# Mutating a minibinder against the small subunit of acetolactate synthase 2

The target is the small subunit of acetolactate synthase 2 from Spongiibacter, or possibly one domain of it. The site is a face of beta strands and neighbouring loops, against which an 84-residue minibinder lays its second and third helices.

Target sequence: MFNSEQRFLLHYRAGSLANVLERLKLHGYAVEKTNATFLQITLRLNSEEKLHQLQQIDAITAVSLAPMQSSIYK

Starting binder: SSEEIEELIKEVRKLIRELRRLKRKLEKAASKYSTQKENTIKMVDITIEAAIEVIKSRDKTKLEEALIFLKERRDYARYLLKNQ

In silico complex, binder last:
Amino acid sequence: MFNSEQRFLLHYRAGSLANVLERLKLHGYAVEKTNATFLQITLRLNSEEKLHQLQQIDAITAVSLAPMQSSIYK
Amino acid sequence: SSEEIEELIKEVRKLIRELRRLKRKLEKAASKYSTQKENTIKMVDITIEAAIEVIKSRDKTKLEEALIFLKERRDYARYLLKNQ
């Protein structure tokens, strides 16, 4: 399943964005964008171990796949 | 402009209704691998809750961002239902 990069959507606890971003940067995660309104971060992973490590961050409350958009349909 | 905001709110509400329907379909689907399904259902709930607050805010920029994120969640939910 993880032979190529996949995009993930994370939900984080209110007030923890800076802490989460710092943790993600320190561990080498490739953050694409953030949305403070939805308390969500988009990042790319190609490792199941990095996904498990990500889920261990206390301030991250949900993780879901965020598929690449539009090119599939056109 | 107030007219632009009302149009955005209508679109956001339409996507919320669509996501609720897709969520119900995901809950009923006989899925052999349920981890992605459960995570998607949870994320849909979280996204809907935030979108309702965005409607209340009447903030044009937040509404435009909400449309993008709601569409991404809709597309993924549709994908899971199609490719179970």
């Amino acid at each position: 399943m993880f032979n190529s990069e996949q995009r993930f959507l994370l939900h984080y606890r209110a007030g923890s964005l800076a802490n989460v971003l710092e943790r993600l940067k320190l561990h080498g995660y490739a953050v694409e964008k953030t949305n403070a309104t939805f308390l969500q971060i988009t990042l790319r992973l190609n490792s199941e171990e990095k996904l498990h490590q990500l889920q261990q961050i206390d301030a991250i409350t949900a993780v879901s796949l965020a598929p690449m958009q539009s090119s599939i349909y056109k | 402009s107030s007219e632009e905001i009302e149009e955005l709110i209508k679109e956001v509400r339409k996507l919320i209704r669509e996501l609720r329907r897709l969520k119900r379909k995901l809950e009923k689907a006989a899925s052999k691998y349920s981890t992605q399904k459960e995570n998607t259902i949870k994320m849909v709930d979280i996204t809907i809750e935030a979108a309702i607050e965005v409607i209340k805010s009447r903030d044009k920029t937040k509404l435009e961002e909400a449309l993008i994120f709601l569409k991404e969640r809709r597309d993924y939910a549709r994908y899971l239902l199609k490719n179970q």

All structures and outcomes here are computed, not measured, and real binding may differ. Every mutation is in the binder, and each step is compared with the baseline, the best design up to that point.

## Lys42Gln, Ala50Met and Glu72Arg

Problem: Suppose someone swaps in Lys42Gln, Ala50Met and Glu72Arg. Is that an upgrade for binding?

Solution: No, a predicted downgrade, so the baseline stays. Originally, Lys42 and Ala50 on helix 2 rest against target Ala62 and Phe38, while Glu72 on helix 3 forms a salt bridge with target Arg7. The mutant cannot be placed reliably on the target. Reversing the charge at 72 may repel that arginine, but any of the three mutations could be responsible.

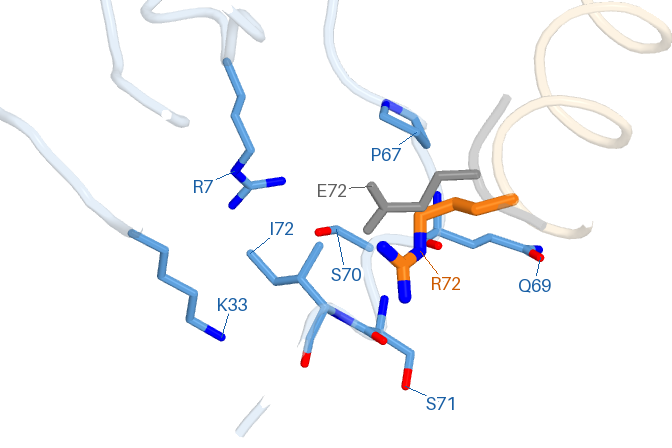
Glu72Arg near target Arg7, Lys33 and Pro67, with the old side chain gray, the new one orange and target residues blue. Here and below, any dashes link polar atoms that lie close in one sampled model; a bond that most other predictions lack is treated as absent in the text.

## Ile46Leu and Ile68Thr

Problem: Could you say whether Ile46Leu with Ile68Thr is likely to hurt the interaction?

Solution: No, it is predicted to help, and both mutations enter the baseline. Leu46 lies against target His11, as isoleucine does, and position 68 on helix 3 has no lasting target contact either way. Leucine may suit the helix or the histidine ring better, but the contacts do not explain the gain.

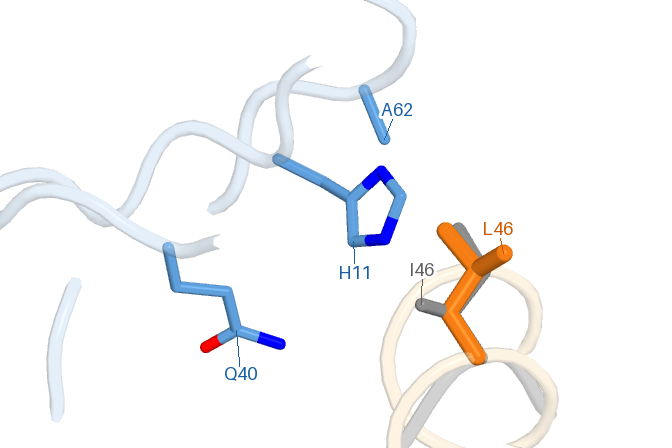
Ile46Leu beside target His11, Gln40 and Ala62.

## Val54Thr and Asp75Trp

Problem: With Val54Thr and Asp75Trp, is binding tightened or loosened?

Solution: Loosened, by the look of the prediction, and neither is kept. Val54 only grazes target Thr37, whereas Thr54 meets target Phe38. Asp75 has no stable partner, but Trp75 reaches target Pro67 and Tyr73, hydrogen bonding to the latter. Despite further gains along helix 3, binder Lys42 loses target Ala62 and its hydrogen bond to the Thr61 backbone, and binder Arg73 leaves target Leu9. The new contacts may come at the expense of more useful ones.

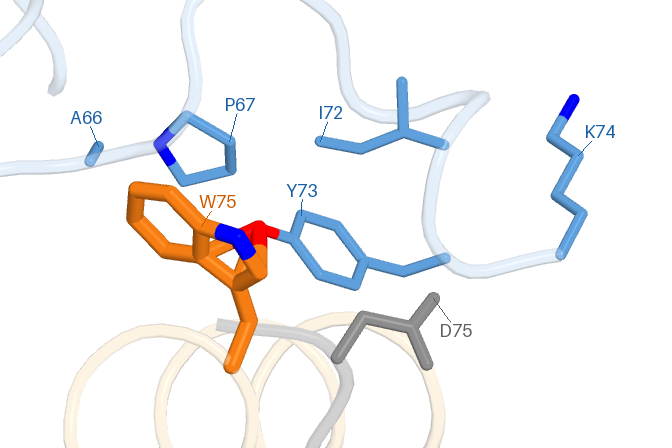
Asp75Trp with target Pro67, Ile72 and Tyr73.

## Lys62Arg and Arg73Leu

Problem: Suppose Lys62Arg and Arg73Leu go in together. Is that an upgrade?

Solution: No, a large predicted downgrade, and the baseline stands. On helix 3, Lys62 merely brushes target Thr37, while Arg73 lies on target Leu9 and hydrogen bonds to Ser64. The mutant has no dependable binding mode. Lys62Arg preserves charge, whereas leucine cannot make arginine's hydrogen bond, so Arg73Leu is the likelier suspect, though unproven.

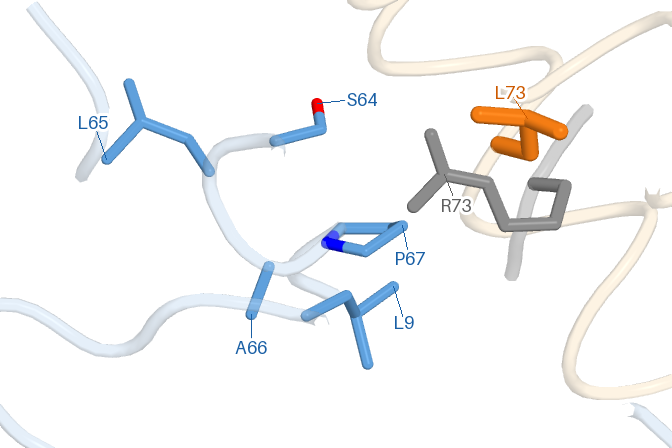
Arg73Leu near target Leu9, Ser64 and Leu65.

## Gln36Asn and Ala50Val

Problem: Would you expect Gln36Asn with Ala50Val to hurt the interaction?

Solution: Yes, the prediction is that it does, so both are dropped. On helix 2, Asn36 settles against target Leu65, which glutamine only skims, and Val50 retains alanine's contact with target Phe38. Binder Glu65 even gains a hydrogen bond to target Thr37. These contacts do not account for the decline.

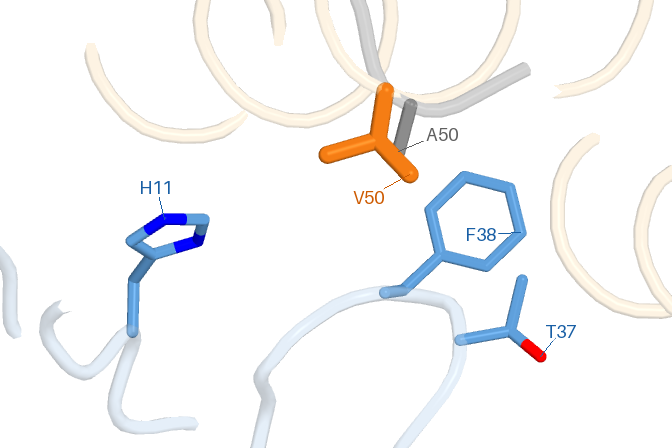
Ala50Val beside target His11, Thr37 and Phe38.

## Lys42Met, Lys62Glu and Asp75Ala

Problem: Do Lys42Met, Lys62Glu and Asp75Ala tighten or loosen binding?

Solution: They loosen it greatly in the prediction, and none is kept. In the baseline, Lys42 touches target Ala62 and hydrogen bonds to the Thr61 backbone, Lys62 grazes target Thr37, and Asp75 has no regular partner. No trustworthy complex emerges for the mutant. Methionine lacks lysine's hydrogen-bonding amine, which may matter, but so may the charge changes at 62 and 75.

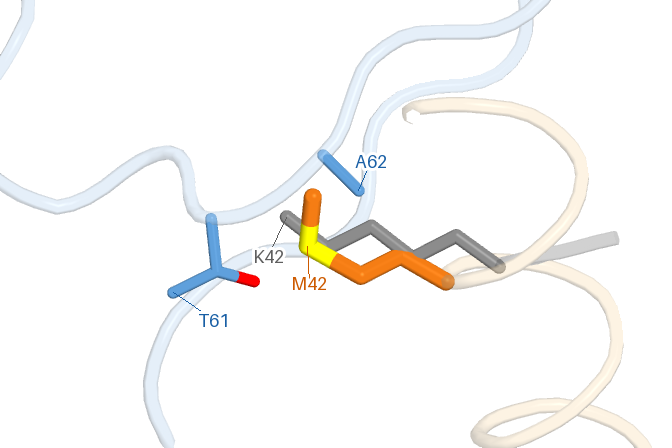
Lys42Met next to target Thr61 and Ala62.

## Ala50Thr, Phe69Tyr and Arg74Thr

Problem: Say we swap in Ala50Thr, Phe69Tyr and Arg74Thr. Does binding get an upgrade?

Solution: Yes, a predicted upgrade, and this becomes the baseline. Thr50 adds target Thr37 to alanine's contact with Phe38. Tyr69 on helix 3 keeps target Phe38 and Gln40 but trades Leu9 for Asn35. Position 74 has no persistent contact before or after. Binder Lys62 now rests on target Thr37, while binder Arg73 slips off Leu9. A closer fit around the target's Thr37–Phe38 loop is plausible, though no single mutation can be credited.

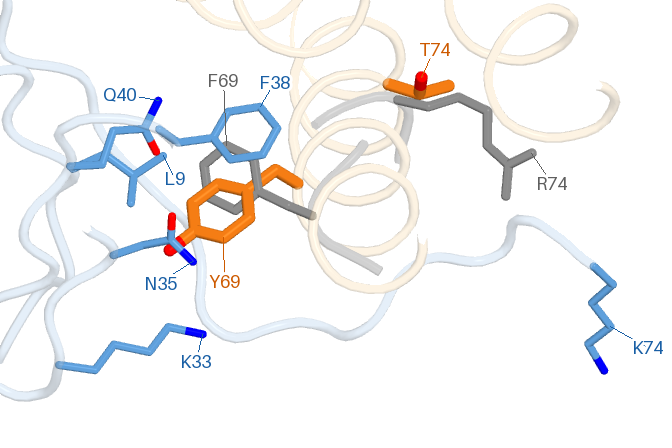
Phe69Tyr and Arg74Thr, with target Leu9, Asn35, Phe38 and Gln40.

## Leu46Asn, Glu65Gln and Glu72Lys

Problem: Could you tell whether Leu46Asn, Glu65Gln and Glu72Lys are likely to hurt the interaction?

Solution: Yes, they are predicted to hurt it badly, leaving the baseline in place. Leu46 covers target His11, Glu65 lightly touches target Asn35, Thr37 and Phe38, and Glu72 skims target Leu9, Ala66 and Pro67. The mutant's position is too uncertain to read contacts from. Losing a hydrophobic side chain and making helix 3 more positive could both contribute.

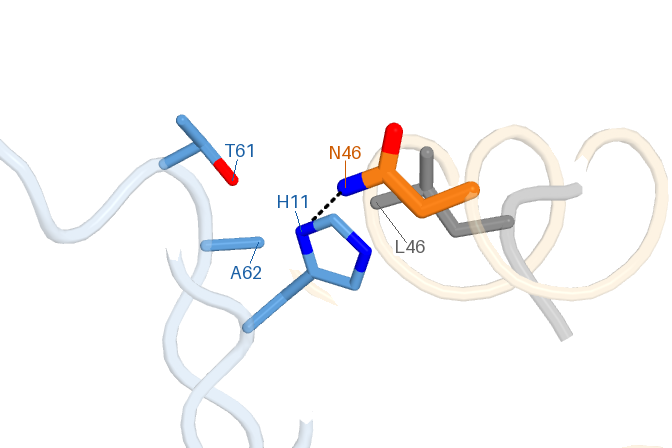
Leu46Asn near target His11, Thr61 and Ala62.

## Arg73Met and Tyr76Arg

Problem: With Arg73Met and Tyr76Arg, is the hold on the target tighter or looser?

Solution: Much looser, as modelled, so neither is kept. Arg73 hydrogen bonds to target Ser64 and the Leu65 backbone, whereas Met73 only brushes Leu9. Further along helix 3, Tyr76 lies on target Leu65 and Pro67, but Arg76 retains only Leu65. As with leucine, a nonpolar residue at 73 cannot satisfy the target's polar groups, although leaving Pro67 may also cost something.

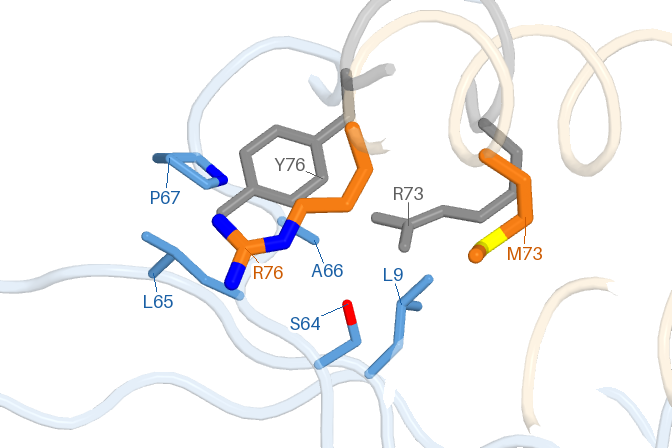
Tyr76Arg and Arg73Met, with target Leu9, Ser64, Leu65 and Pro67.

## Thr50Asn

Problem: Suppose someone makes just Thr50Asn. Is that an upgrade?

Solution: No, a predicted downgrade, so threonine stays. Thr50 sits against target Thr37 and Phe38. Asn50 keeps Phe38 and hydrogen bonds to its backbone and to target His11, but gives up Thr37. Binder Ala51 also reaches Phe38. The new hydrogen bonds perhaps fail to repay the cost of stripping water from an amide and losing threonine's fit.

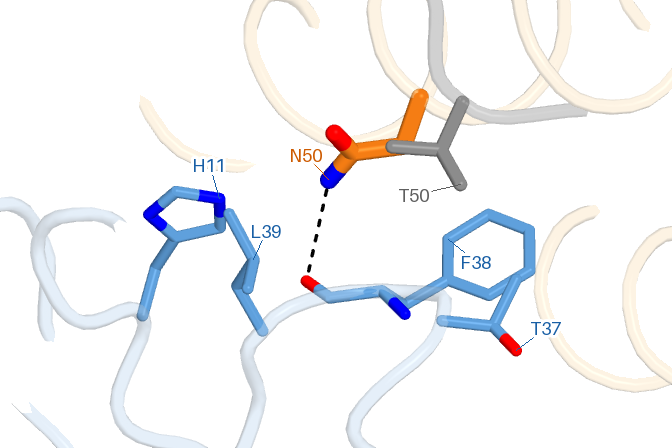
Thr50Asn among target His11, Thr37 and Phe38.

## Leu46Met and Asp75Lys

Problem: Is Leu46Met with Asp75Lys likely to hurt the interaction?

Solution: Yes, severely, according to the prediction, and the baseline holds. Met46 touches target His11 just as leucine does. Asp75 grazes target Gln69, Ser70 and Ile72, and Lys75 similarly grazes Gln69 and Ser71. Binder Met43 gains target Leu10, but binder Lys42 loses its hydrogen bond to the target Thr61 backbone. That loss may contribute, yet such modest shifts hardly explain so large a drop.

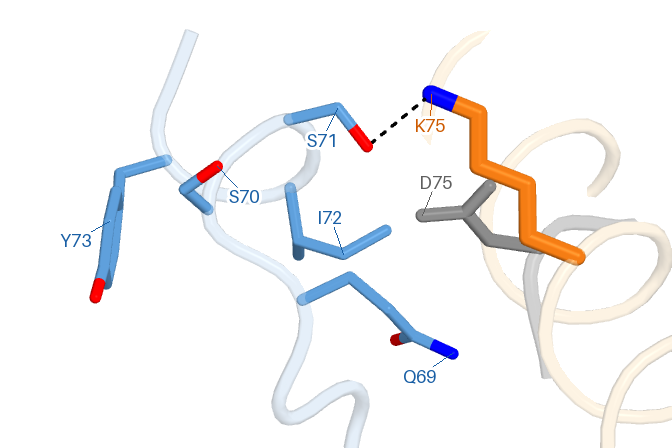
Asp75Lys near target Gln69, Ser70, Ser71 and Ile72.

## Leu15Gln, Gln36Leu and Tyr69Trp

Problem: Once Leu15Gln, Gln36Leu and Tyr69Trp are in, is binding tightened or loosened?

Solution: Sharply loosened in the prediction, so all are discarded. Position 15 on helix 1 stays clear of the target, and either residue at 36 rests on target Leu65. Trp69 adds target Leu9 to tyrosine's partners Asn35, Phe38 and Gln40. The contacts offer no clear cause. Tryptophan may crowd the interface, or a polar residue at 15 may destabilize the binder's fold.

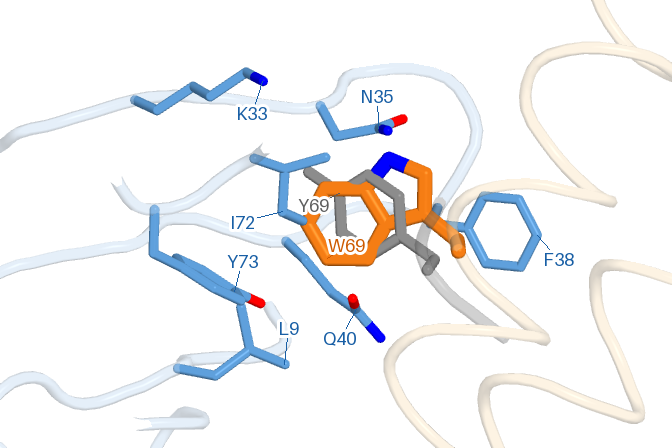
Tyr69Trp with target Leu9, Asn35, Phe38 and Gln40.

## Thr40Met and Tyr76Ala

Problem: Suppose we try Thr40Met with Tyr76Ala. Would binding be upgraded?

Solution: Yes, an upgrade is predicted, and both join the baseline. On helix 2, Thr40 grazes target Ser64, and Met40 grazes Leu65 as well. Ala76 gives up tyrosine's contact with target Leu65 but keeps Pro67. Meanwhile binder Met43, Arg73 and Tyr79 gain target Leu10, Leu9 and Pro67, respectively. Removing a bulky ring may let these neighbours settle in, although methionine's share is unknown.

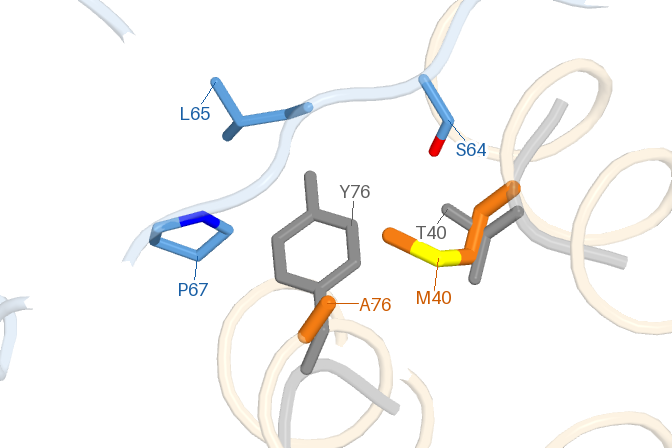
Tyr76Ala and Thr40Met beside target Ser64, Leu65 and Pro67.

## Asn39Lys and Asn83Gln

Problem: Could you say whether Asn39Lys plus Asn83Gln is likely to harm the interaction?

Solution: Yes, harm is predicted, and neither is kept. Asn39 on helix 2 hydrogen bonds to the target Val63 backbone, whereas Lys39 simply leans on Ser64. Position 83, in the binder's tail, has no steady partner either way. Binder Tyr69 gains a hydrogen bond to target Gln40 and binder Leu70 reaches Phe38, but binder Lys62 leaves Thr37 and Arg73 loses its bonds to target Ser64 and Leu65. The short amide may help align the binder along this strand.

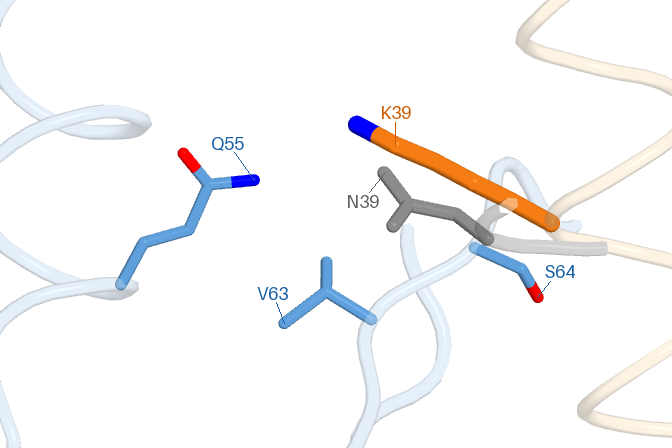
Asn39Lys near target Gln55, Val63 and Ser64.

## Glu72Ser

Problem: With Glu72Ser alone, is binding tightened or loosened?

Solution: Greatly loosened, the prediction says, so glutamate stays. Glu72 only skims target Leu9 and Ala66, and Ser72 has no lasting contact, while binder Asn39 gains packing against target Val63. These changes do not explain the size of the effect. Attraction to the target's Arg7 and Lys33 might, which also fits the poorer designs carrying arginine or lysine at 72.

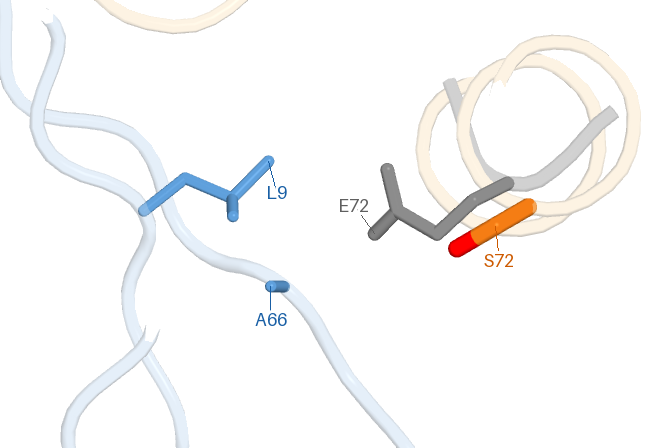
Glu72Ser with target Leu9 and Ala66.

## Tyr69Val

Problem: Suppose someone swaps in Tyr69Val. Would that be an upgrade?

Solution: Yes, a predicted upgrade, and it becomes the baseline. Tyrosine touches target Asn35, Phe38 and Gln40, while valine keeps only Phe38. However, binder Val54 now meets Phe38 too, and binder Glu72 forms a salt bridge with target Lys33. A compact hydrophobic side chain seems to make room for its neighbours, consistent with the poor showing of the tryptophan design.

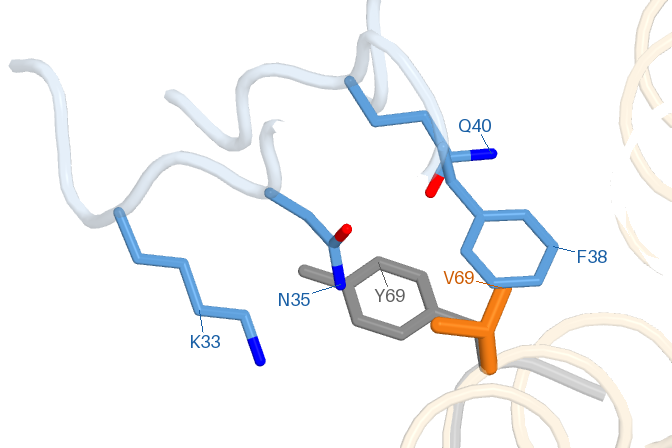
Tyr69Val beside target Lys33, Asn35, Phe38 and Gln40.

## Thr35Asn, Thr47Ile and Arg73His

Problem: Would you expect Thr35Asn, Thr47Ile and Arg73His to hurt the interaction?

Solution: Yes, a large loss is predicted, and the baseline remains. Binder position 35 makes no stable contact in either form. On helix 2, Ile47 keeps target Phe38 but lacks threonine's hydroxyl for bonding to Gln40. His73 retains target Leu9 and bonds to Gln40, abandoning arginine's bonds to Ser64 and the Leu65 backbone. Either loss could matter, and histidine may be too short to stand in for arginine.

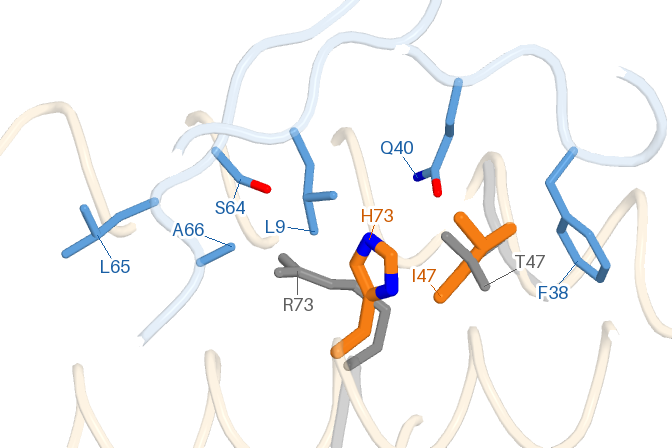
Arg73His and Thr47Ile, with target Leu9, Phe38, Gln40, Ser64 and Leu65.

## What this target wants from a binder

The best design comes from the Tyr69Val step and carries Thr40Met, Ile46Leu, Ala50Thr, Ile68Thr, Phe69Val, Arg74Thr and Tyr76Ala relative to the start. Its predicted binding is far better than the starting binder's, and its interface is modelled with confidence.

Final binder: SSEEIEELIKEVRKLIRELRRLKRKLEKAASKYSTQKENMIKMVDLTIETAIEVIKSRDKTKLEEALTVLKERTDAARYLLKNQ

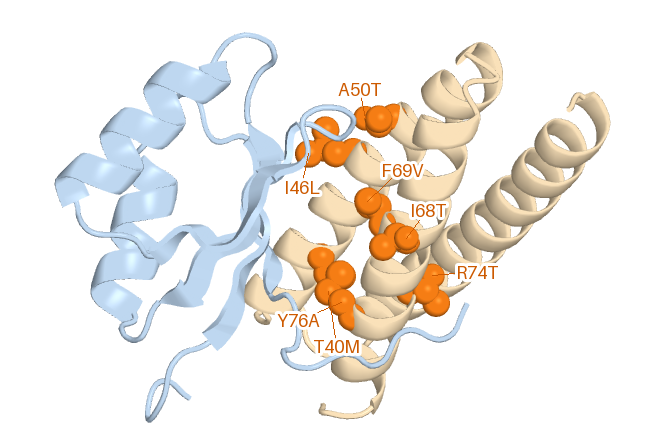
The final complex, with the target pale blue, the binder pale orange and side chains that differ from the start as orange spheres.

The predictions favor compact side chains around target Phe38, supplied by binder Thr47, Thr50, Ala51, Val54, Ala66 and Val69. Hydrophobic binder Met43 spans the strands at target Leu9 to His11 and Ala62 to Ser64, with binder Leu46 on His11. Binder Ala76 and Tyr79 cover target Pro67.

They also favor well-placed polar groups. Binder Asn39, Lys42 and Arg73 hydrogen bond to the target backbone at Val63, Thr61 and Leu65, respectively, and Arg73 also reaches Ser64. Binder Thr47 bonds to target Gln40, binder Glu65 to target Asn35 and Thr37, and binder Glu72 pairs with target Lys33.

Single mutations give the clearest preferences: glutamate over serine at binder position 72, threonine over asparagine at 50, and valine over tyrosine at 69. Combined mutations suggest, less firmly, avoiding a positive charge at 72 and the replacement of binder Asn39, Lys42, Leu46 or Arg73. Extra contacts alone are a poor guide to predicted binding, especially when they displace the hydrogen bonds to the target's backbone.